# Side-chain choices in a minibinder against a PadR-family regulator

The target is a bacterial DNA-binding transcriptional regulator of the PadR family.

Target sequence: MDGESDLFESLRAELRRGSLSLAVLARLRVERYGYTLRQALAEDGLDMEESTLYPLLRRLEAQGLLVSEWREEEKRKKRFYVLSPAGEIMLERLIGEWQAISASLEKITGKAV

Starting binder sequence: QSPMEALAGLGSESQAAYVAVFREIRSVARSEKAKSKFDKALAKVDGATTGEERDEFYEELLDALEEEDAAQ

Folding the sequences together gives this model.
């Protein structure tokens, strides 16, 4: 096993981690429960394990950026999430920051990112 | 390290691995309300057959964990 492959995966994970909160907030402009959120993110190319996504959702809610509600459907409890008003404001700020970072990286790398 | 941090560290582990962590947390839980929530959620684990059902049980187990943390 070579160390170049392991190092790449480590750096790739670091790079992707920076976008997870933004992606989650963006997909929660529309109310979703956790399973459908995870499926939507996977379709967007941000496949995320339960052990990563659900603690993140609880943390974002504790920070006031999401609201949630338990609902019973077909005798199963599902927890639905959606942006709070503060979450909507934070999402717009984070999109702006992401755009600024993208512009900086394009300048630094000499390539469109 | 906190139980929530331990769970985040499991990453791509199997369902059995994260269930084992919740069983350990349950075994030392002190809140009666949290114990009830753990017991109810853990009783359903053996019946889970789909990814959606597993996500639902994970949410219920996190709810129990948060109840125990609030009681500490």
């Amino acid at each position: 096993m070579d160390g170049e492959s392991d190092l790449f995966e480590s750096l790739r994970a670091e790079l992707r981690r920076g976008s997870l909160s933004l992606a989650v907030l963006a997909r929660l402009r529309v109310e979703r429960y956790g399973y459908t959120l995870r499926q939507a993110l996977a379709e967007d190319g941000l496949d995320m394990e339960e052990s990563t996504l659900y603690p993140l959702l609880r943390r974002l809610e504790a920070q006031g950026l999401l609201v949630s509600e338990w609902r019973e459907e077909e005798k199963r409890k599902k927890r639905f999430y959606v942006l709070s008003p503060a979450g909507e404001i934070m999402l717009e700020r984070l999109i702006g920051e992401w755009q600024a970072i993208s512009a900086s990286l394009e300048k630094i790398t000499g390539k469109a990112v | 390290q906190s139980p929530m941090e331990a769970l985040a560290g499991l990453g791509s582990e199997s369902q059995a691995a994260y269930v084992a962590v919740f069983r350990e947390i349950r075994s030392v839980a002190r809140s009666e309300k949290a114990k009830s929530k753990f017991d109810k959620a853990l009783a359903k684990v053996d019946g889970a057959t789909t990814g959606e059902e597993r996500d639902e049980f994970y949410e219920e187990l996190l709810d129990a964990l948060e109840e125990e943390d609030a009681a500490q």

All structures and binding outcomes here are computed predictions, not laboratory measurements.

## Round 1

The mutation is arginine in place of binder Glu59. This glutamate rests against target Tyr54, Trp70, Arg79 and Tyr81, forming a salt bridge with Arg58 and hydrogen bonds to Arg58 and Tyr81. The variant is predicted to perform far worse than its parent, the starting design. No reliable pose emerges, but a positive charge beside two target arginines is probably repelled.

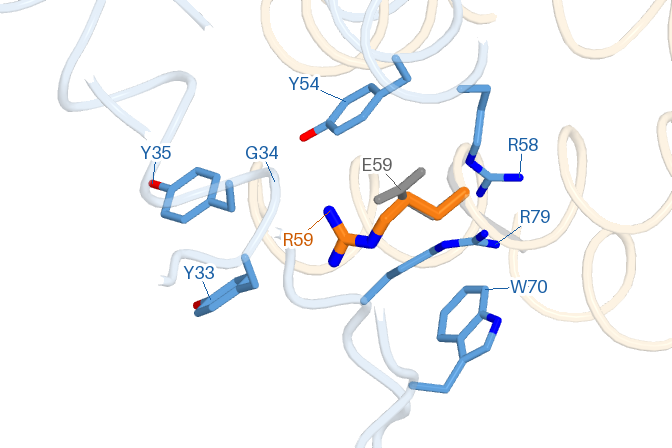
Arginine in place of Glu59, overlaid on the parent's pose near target Tyr54, Arg58 and Arg79, with the old side chain gray, the new one orange and target residues blue. Here and below, any dashes link polar atoms that lie close in one sampled model; the description keeps to bonds found in a majority of the models.

## Round 2

Tyrosine goes in place of binder Glu59, the partner of target Arg58 and Tyr81. Should it be adopted, the target is expected to be held far more weakly. The binder's placement is again uncertain. Tyrosine is uncharged, which suggests that losing the carboxylate or adding bulk is damaging even without repulsion.

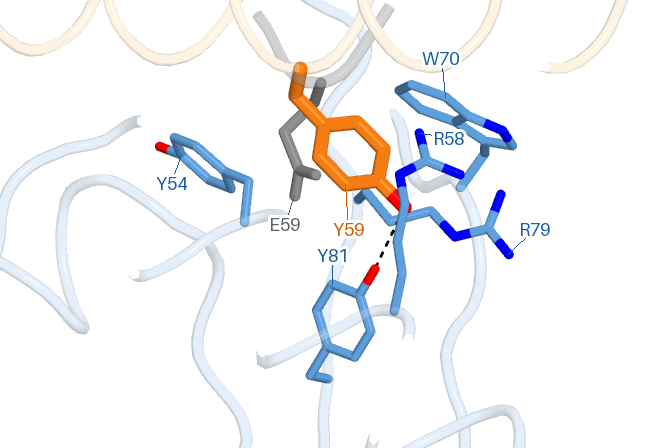
Tyrosine in place of Glu59, near target Arg58, Trp70 and Tyr81.

## Round 3

Isoleucine goes in place of binder Leu62, which lies against target Tyr54 and Arg58. Predicted affinity holds about steady, and the parent is kept. Isoleucine retains both contacts and adds target Pro55, so this patch seems to accept either aliphatic shape.

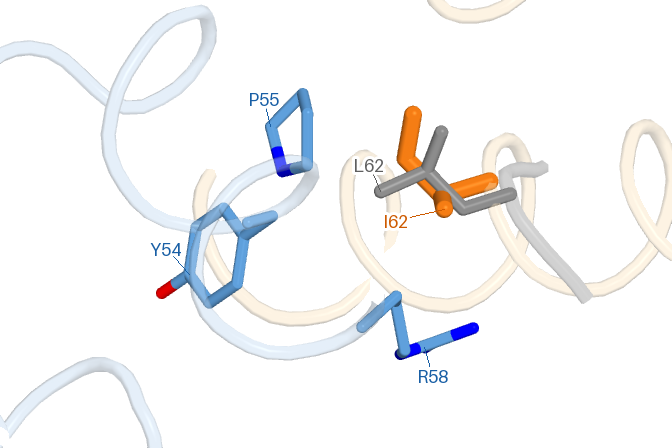
Isoleucine in place of Leu62, with target Tyr54, Pro55 and Arg58.

## Round 4

Methionine goes in place of binder Asp55, which nestles against target Tyr35 and Tyr54, hydrogen-bonds to the latter and pairs with Arg38, while lying near the like-charged Glu50. The predicted effect on binding is strongly negative. No dependable pose results, but the aspartate's polar bonds probably outweigh any repulsion from target Glu50.

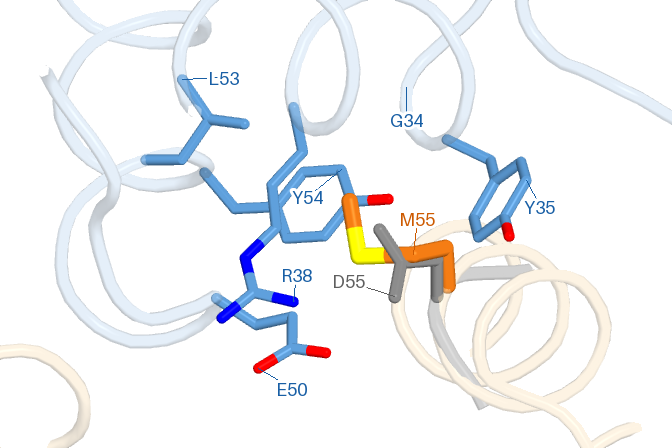
Methionine in place of Asp55, near target Tyr35, Arg38, Glu50 and Tyr54.

## Round 5

Phenylalanine goes in place of binder Glu56, which forms a salt bridge with target Arg76. Grafting it onto the parent leaves the modelled grip about the same, and it is not retained. The ring meets target Tyr33, Arg76 and Lys78, while binder Glu52 loses its bridge to Lys78. New packing may offset the lost charge pairs.

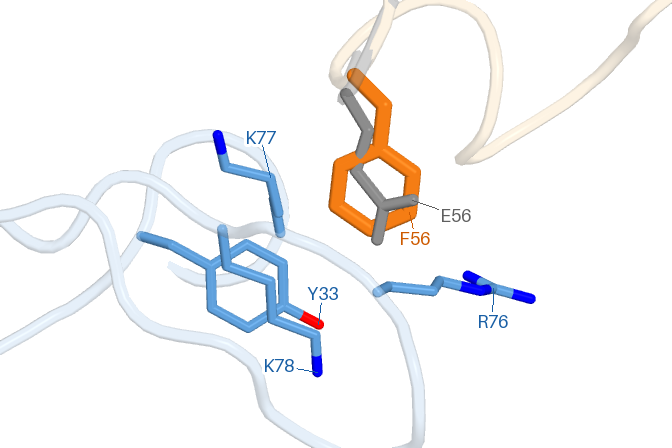
Phenylalanine in place of Glu56, with target Tyr33, Arg76 and Lys78.

## Round 6

Phenylalanine goes in place of binder Tyr58, whose ring touches target Glu50, Ser51 and Tyr54. The predicted interaction is strengthened, and this variant becomes the parent. The ring keeps those neighbours and also reaches target Pro55. Without a hydroxyl, it may fit more closely or cost less to remove from water.

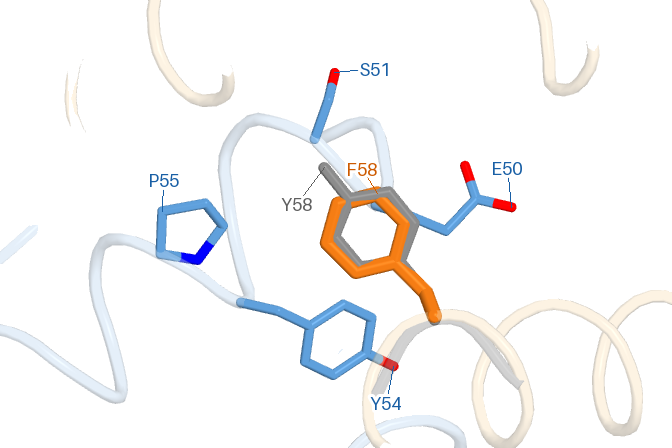
Phenylalanine in place of Tyr58, with target Glu50, Ser51, Tyr54 and Pro55.

## Round 7

Asparagine goes in place of binder Glu52, which touches target Tyr33 and Tyr35, hydrogen-bonds to Tyr33 and forms salt bridges with Arg76 and Lys78. The variant is predicted to perform worse than the parent. Of those partners, only Tyr35 remains. A shorter, neutral side chain apparently cannot span the site, and new contacts elsewhere do not compensate.

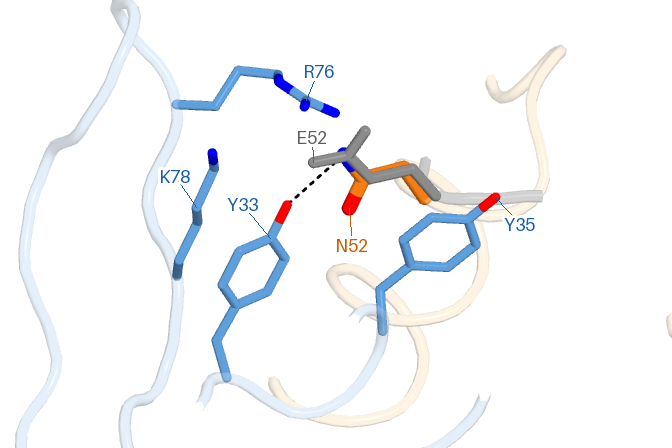
Asparagine in place of Glu52, near target Tyr33, Tyr35, Arg76 and Lys78.

## Round 8

Histidine goes in place of Ser12, a binder loop residue that grazes target Glu49. The target is expected to be held about equally tightly, so serine stays. Histidine also makes only glancing contact, probably too little to matter.

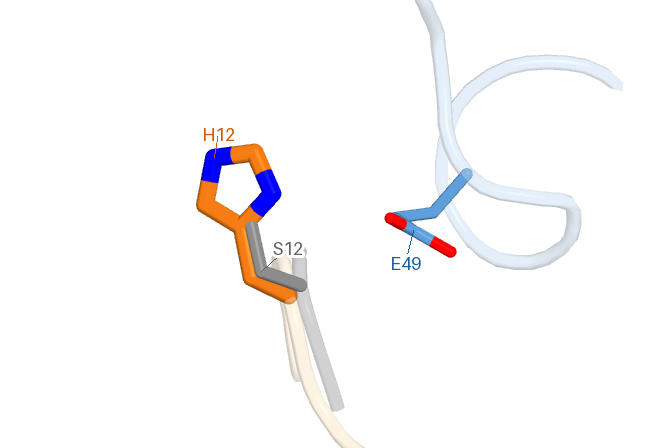
Histidine in place of Ser12, beside target Glu49.

## Round 9

The binder receives leucine in place of Ala8 and aspartate in place of Glu60. The alanine, in helix 1, brushes target Ser51, Thr52, Pro55 and Arg59; the glutamate skims target Trp70 and Lys77. Should the binder carry both mutations, its predicted affinity falls. Leucine presses against target Pro55, Leu56 and Arg59, while aspartate only grazes Trp70. The added packing does not explain the decline, and neither mutation can be singled out.

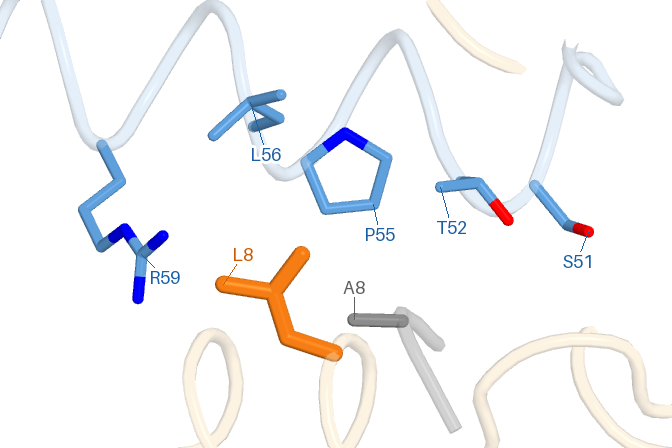
Leucine in place of Ala8, with target Pro55, Leu56 and Arg59.

## Round 10

Serine goes in place of binder Ala8, at the fringe of target Ser51 and Pro55. The computed effect on binding is neutral, and the parent stands. Serine touches both only lightly, suggesting that there is room for a small polar group but little for it to do.

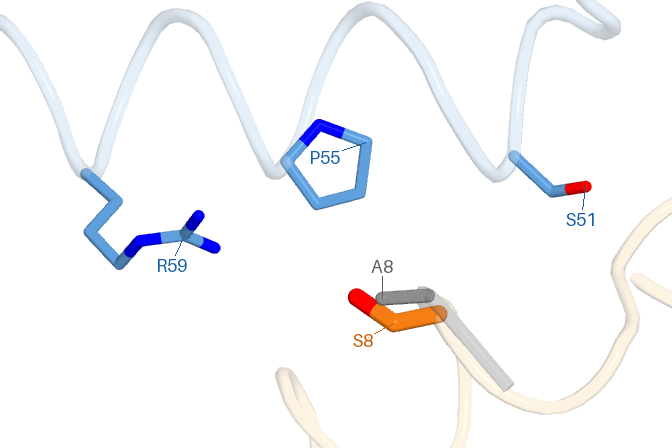
Serine in place of Ala8, near target Ser51, Pro55 and Arg59.

## Round 11

Valine goes in place of binder Asp63, which lies against target Trp70 and pairs with Arg79. Grafting it onto the parent loosens the modelled grip. Valine touches target Arg58 and Trp70 but cannot form the salt bridge, a likely cause. Contacts also shift elsewhere: binder Met4 leaves target Pro55, and binder Gly11 loses its backbone hydrogen bond to target Ser51.

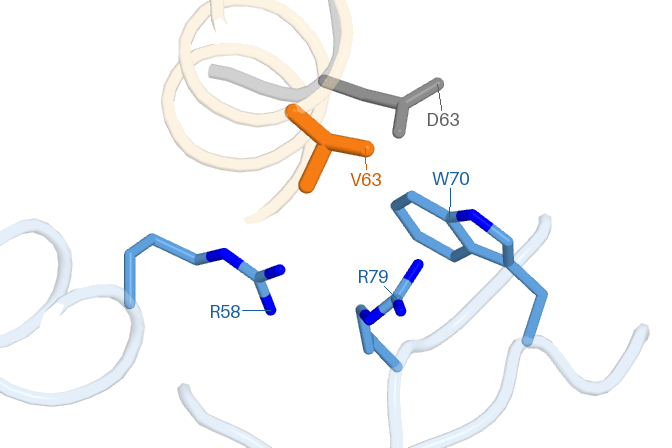
Valine in place of Asp63, with target Arg58, Trp70 and Arg79.

## Round 12

Glycine goes in place of binder Ala8, removing a methyl group near target Ser51 and Pro55. The predicted interaction is preserved, and the parent is unchanged. Glycine merely brushes target Ser51, so the methyl seems to contribute little in this parent.

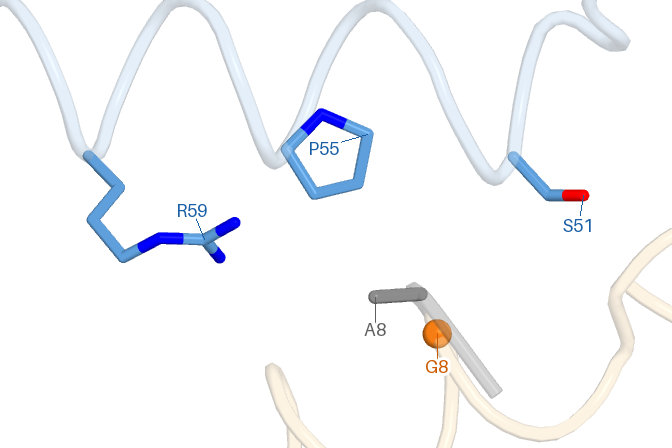
Glycine in place of Ala8, near target Ser51, Pro55 and Arg59.

## Round 13

The binder takes valine in place of Glu52 and tyrosine in place of Glu56. Both glutamates pair with target Arg76, and the first also engages Tyr33, Tyr35 and Lys78. The variant is predicted to perform worse than the parent. Valine keeps only target Tyr35, while tyrosine meets target Trp70 and Lys77. Losing Glu52 is a plausible cause given round 7, though the two mutations are not separated here.

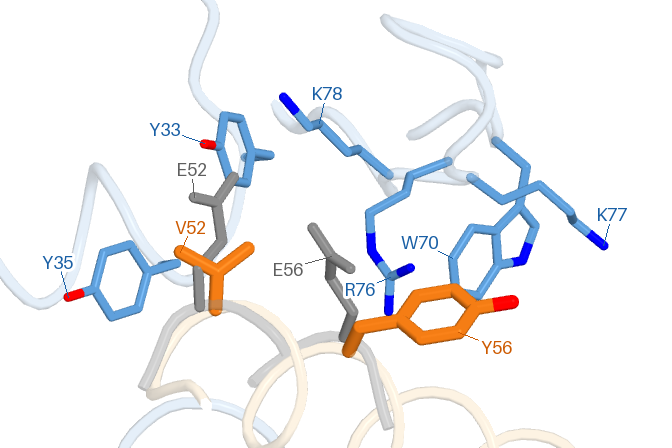
Valine in place of Glu52 and tyrosine in place of Glu56, near target Tyr35, Trp70, Arg76 and Lys77.

## Round 14

Tryptophan goes in place of binder Glu59, which in this parent touches target Tyr54 and bonds to Arg58 and Tyr81. Should it be adopted, the target is expected to be held far more weakly. The complex cannot be modelled with confidence. As with tyrosine, a large ring probably cannot stand in for the carboxylate.

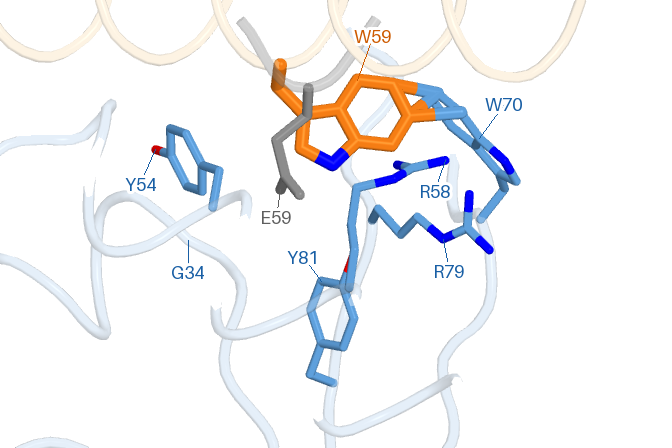
Tryptophan in place of Glu59, near target Tyr54, Arg58 and Tyr81.

## Round 15

The binder receives tryptophan in place of Gln15 and aspartate in place of Glu56. The glutamine, in helix 2, has no consistent partner; the glutamate pairs with target Arg76. Predicted affinity rises, and both mutations pass into the parent.

Aspartate forms salt bridges with both Arg76 and Lys78 of the target. Tryptophan finds no lasting contact, but nearby binder Tyr18 now touches target Glu50 and hydrogen-bonds to Ser51. The extra charge pair, a shift in helix 2, or both may be responsible.

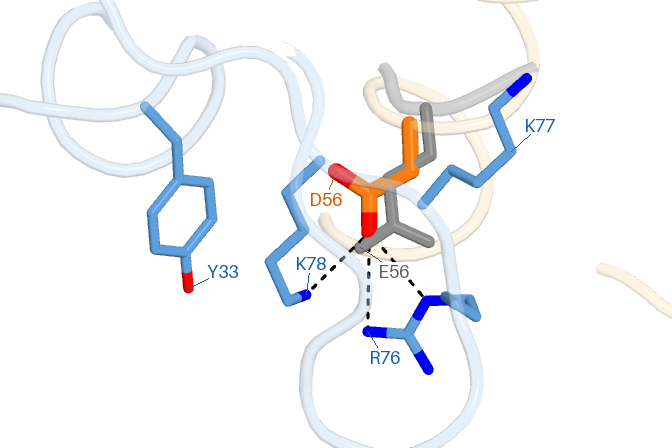
Aspartate in place of Glu56, with target Arg76 and Lys78.

## Round 16

The binder takes threonine in place of Tyr18 and isoleucine in place of Glu52. The tyrosine contacts target Glu50 and Ser51; the glutamate engages target Tyr33, Tyr35, Arg76 and Lys78. The predicted effect on binding is strongly negative. Threonine makes no sustained contact, and isoleucine touches the two target tyrosines without the hydrogen bond or salt bridges. Binder Asp56 also loses its bridge to target Lys78. Weakening two patches at once may explain the size of the drop.

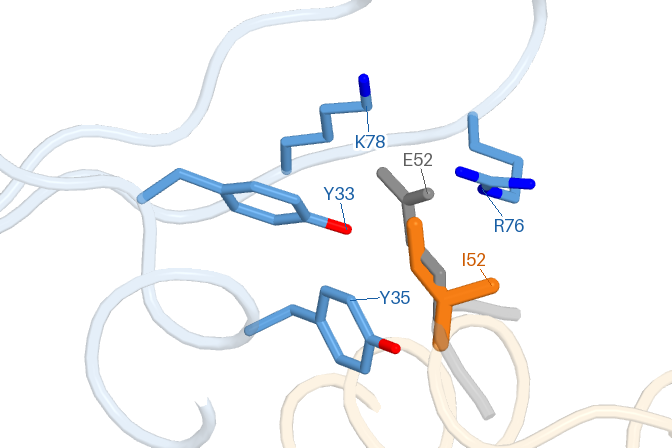
Isoleucine in place of Glu52, near target Tyr33, Tyr35, Arg76 and Lys78.

## Round 17

Valine goes in place of binder Leu7, a helix 1 residue that grazes target Ser51. Grafting it onto the parent improves the modelled grip, and it is carried forward. Valine only brushes target Ser51 and Pro55, but binder Ala8 now settles against that proline. The smaller side chain may let the helix sit closer, although its own contacts explain little.

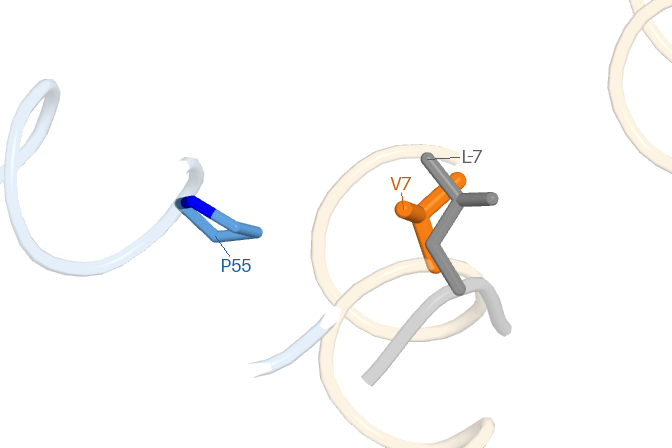
Valine in place of Leu7, near target Pro55.

## Round 18

Phenylalanine goes in place of binder Glu59, which sits among target Tyr54, Trp70 and Tyr81 and pairs with Arg58. The predicted interaction is greatly weakened. The ring touches target Tyr54, Leu57, Arg58, Arg79 and Tyr81, but the glutamate's polar bonds vanish, as does the bridge from binder Asp63 to target Arg79. Packing apparently cannot replace charge pairing here.

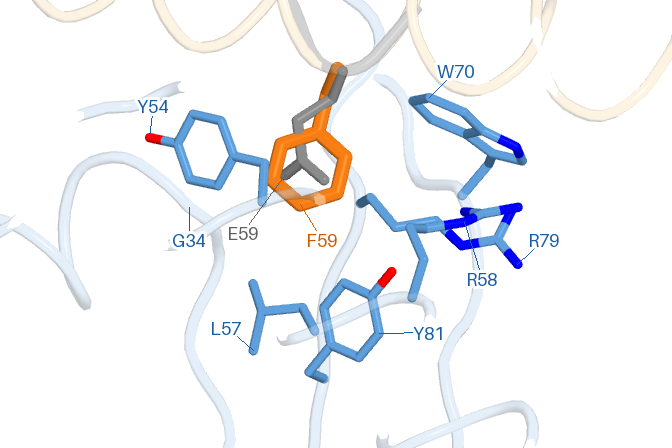
Phenylalanine in place of Glu59, with target Tyr54, Arg58, Arg79 and Tyr81.

## What the target wants from a binder

The best design comes from round 17 and is predicted to bind far better than the start, with a confidently modelled interface. It carries valine in place of Leu7, tryptophan in place of Gln15, aspartate in place of Glu56 and phenylalanine in place of Tyr58.

Best binder sequence: QSPMEAVAGLGSESWAAYVAVFREIRSVARSEKAKSKFDKALAKVDGATTGEERDDFFEELLDALEEEDAAQ

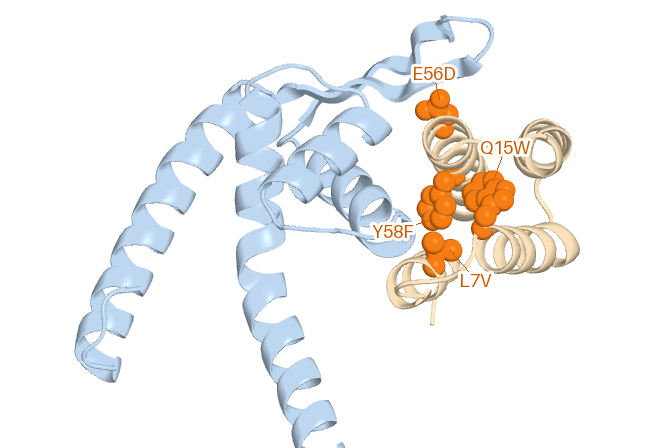
The final complex, with the target pale blue, the binder pale orange and side chains that differ from the start as orange spheres.

The predictions favor an acidic face on binder helix 4, matched to the target's basic and aromatic residues. They most strongly favor keeping Glu59 for target Arg58 and Tyr81, and Asp55 for target Arg38 and Tyr54. Next come Glu52 for target Tyr33 and Lys78, and Asp63 for target Arg79. Binder position 56 is more tolerant; its aspartate is favored together with Trp15.

Around target Tyr54 and Pro55, the predictions favor nonpolar binder residues: phenylalanine at 58 and leucine or isoleucine at 62. Outside helix 4, they favor valine at 7, accept small residues at 8, and probably favor keeping Tyr18 against target Ser51. They argue chiefly against trading the key acids for neutral or positive side chains, even when the replacement packs extensively.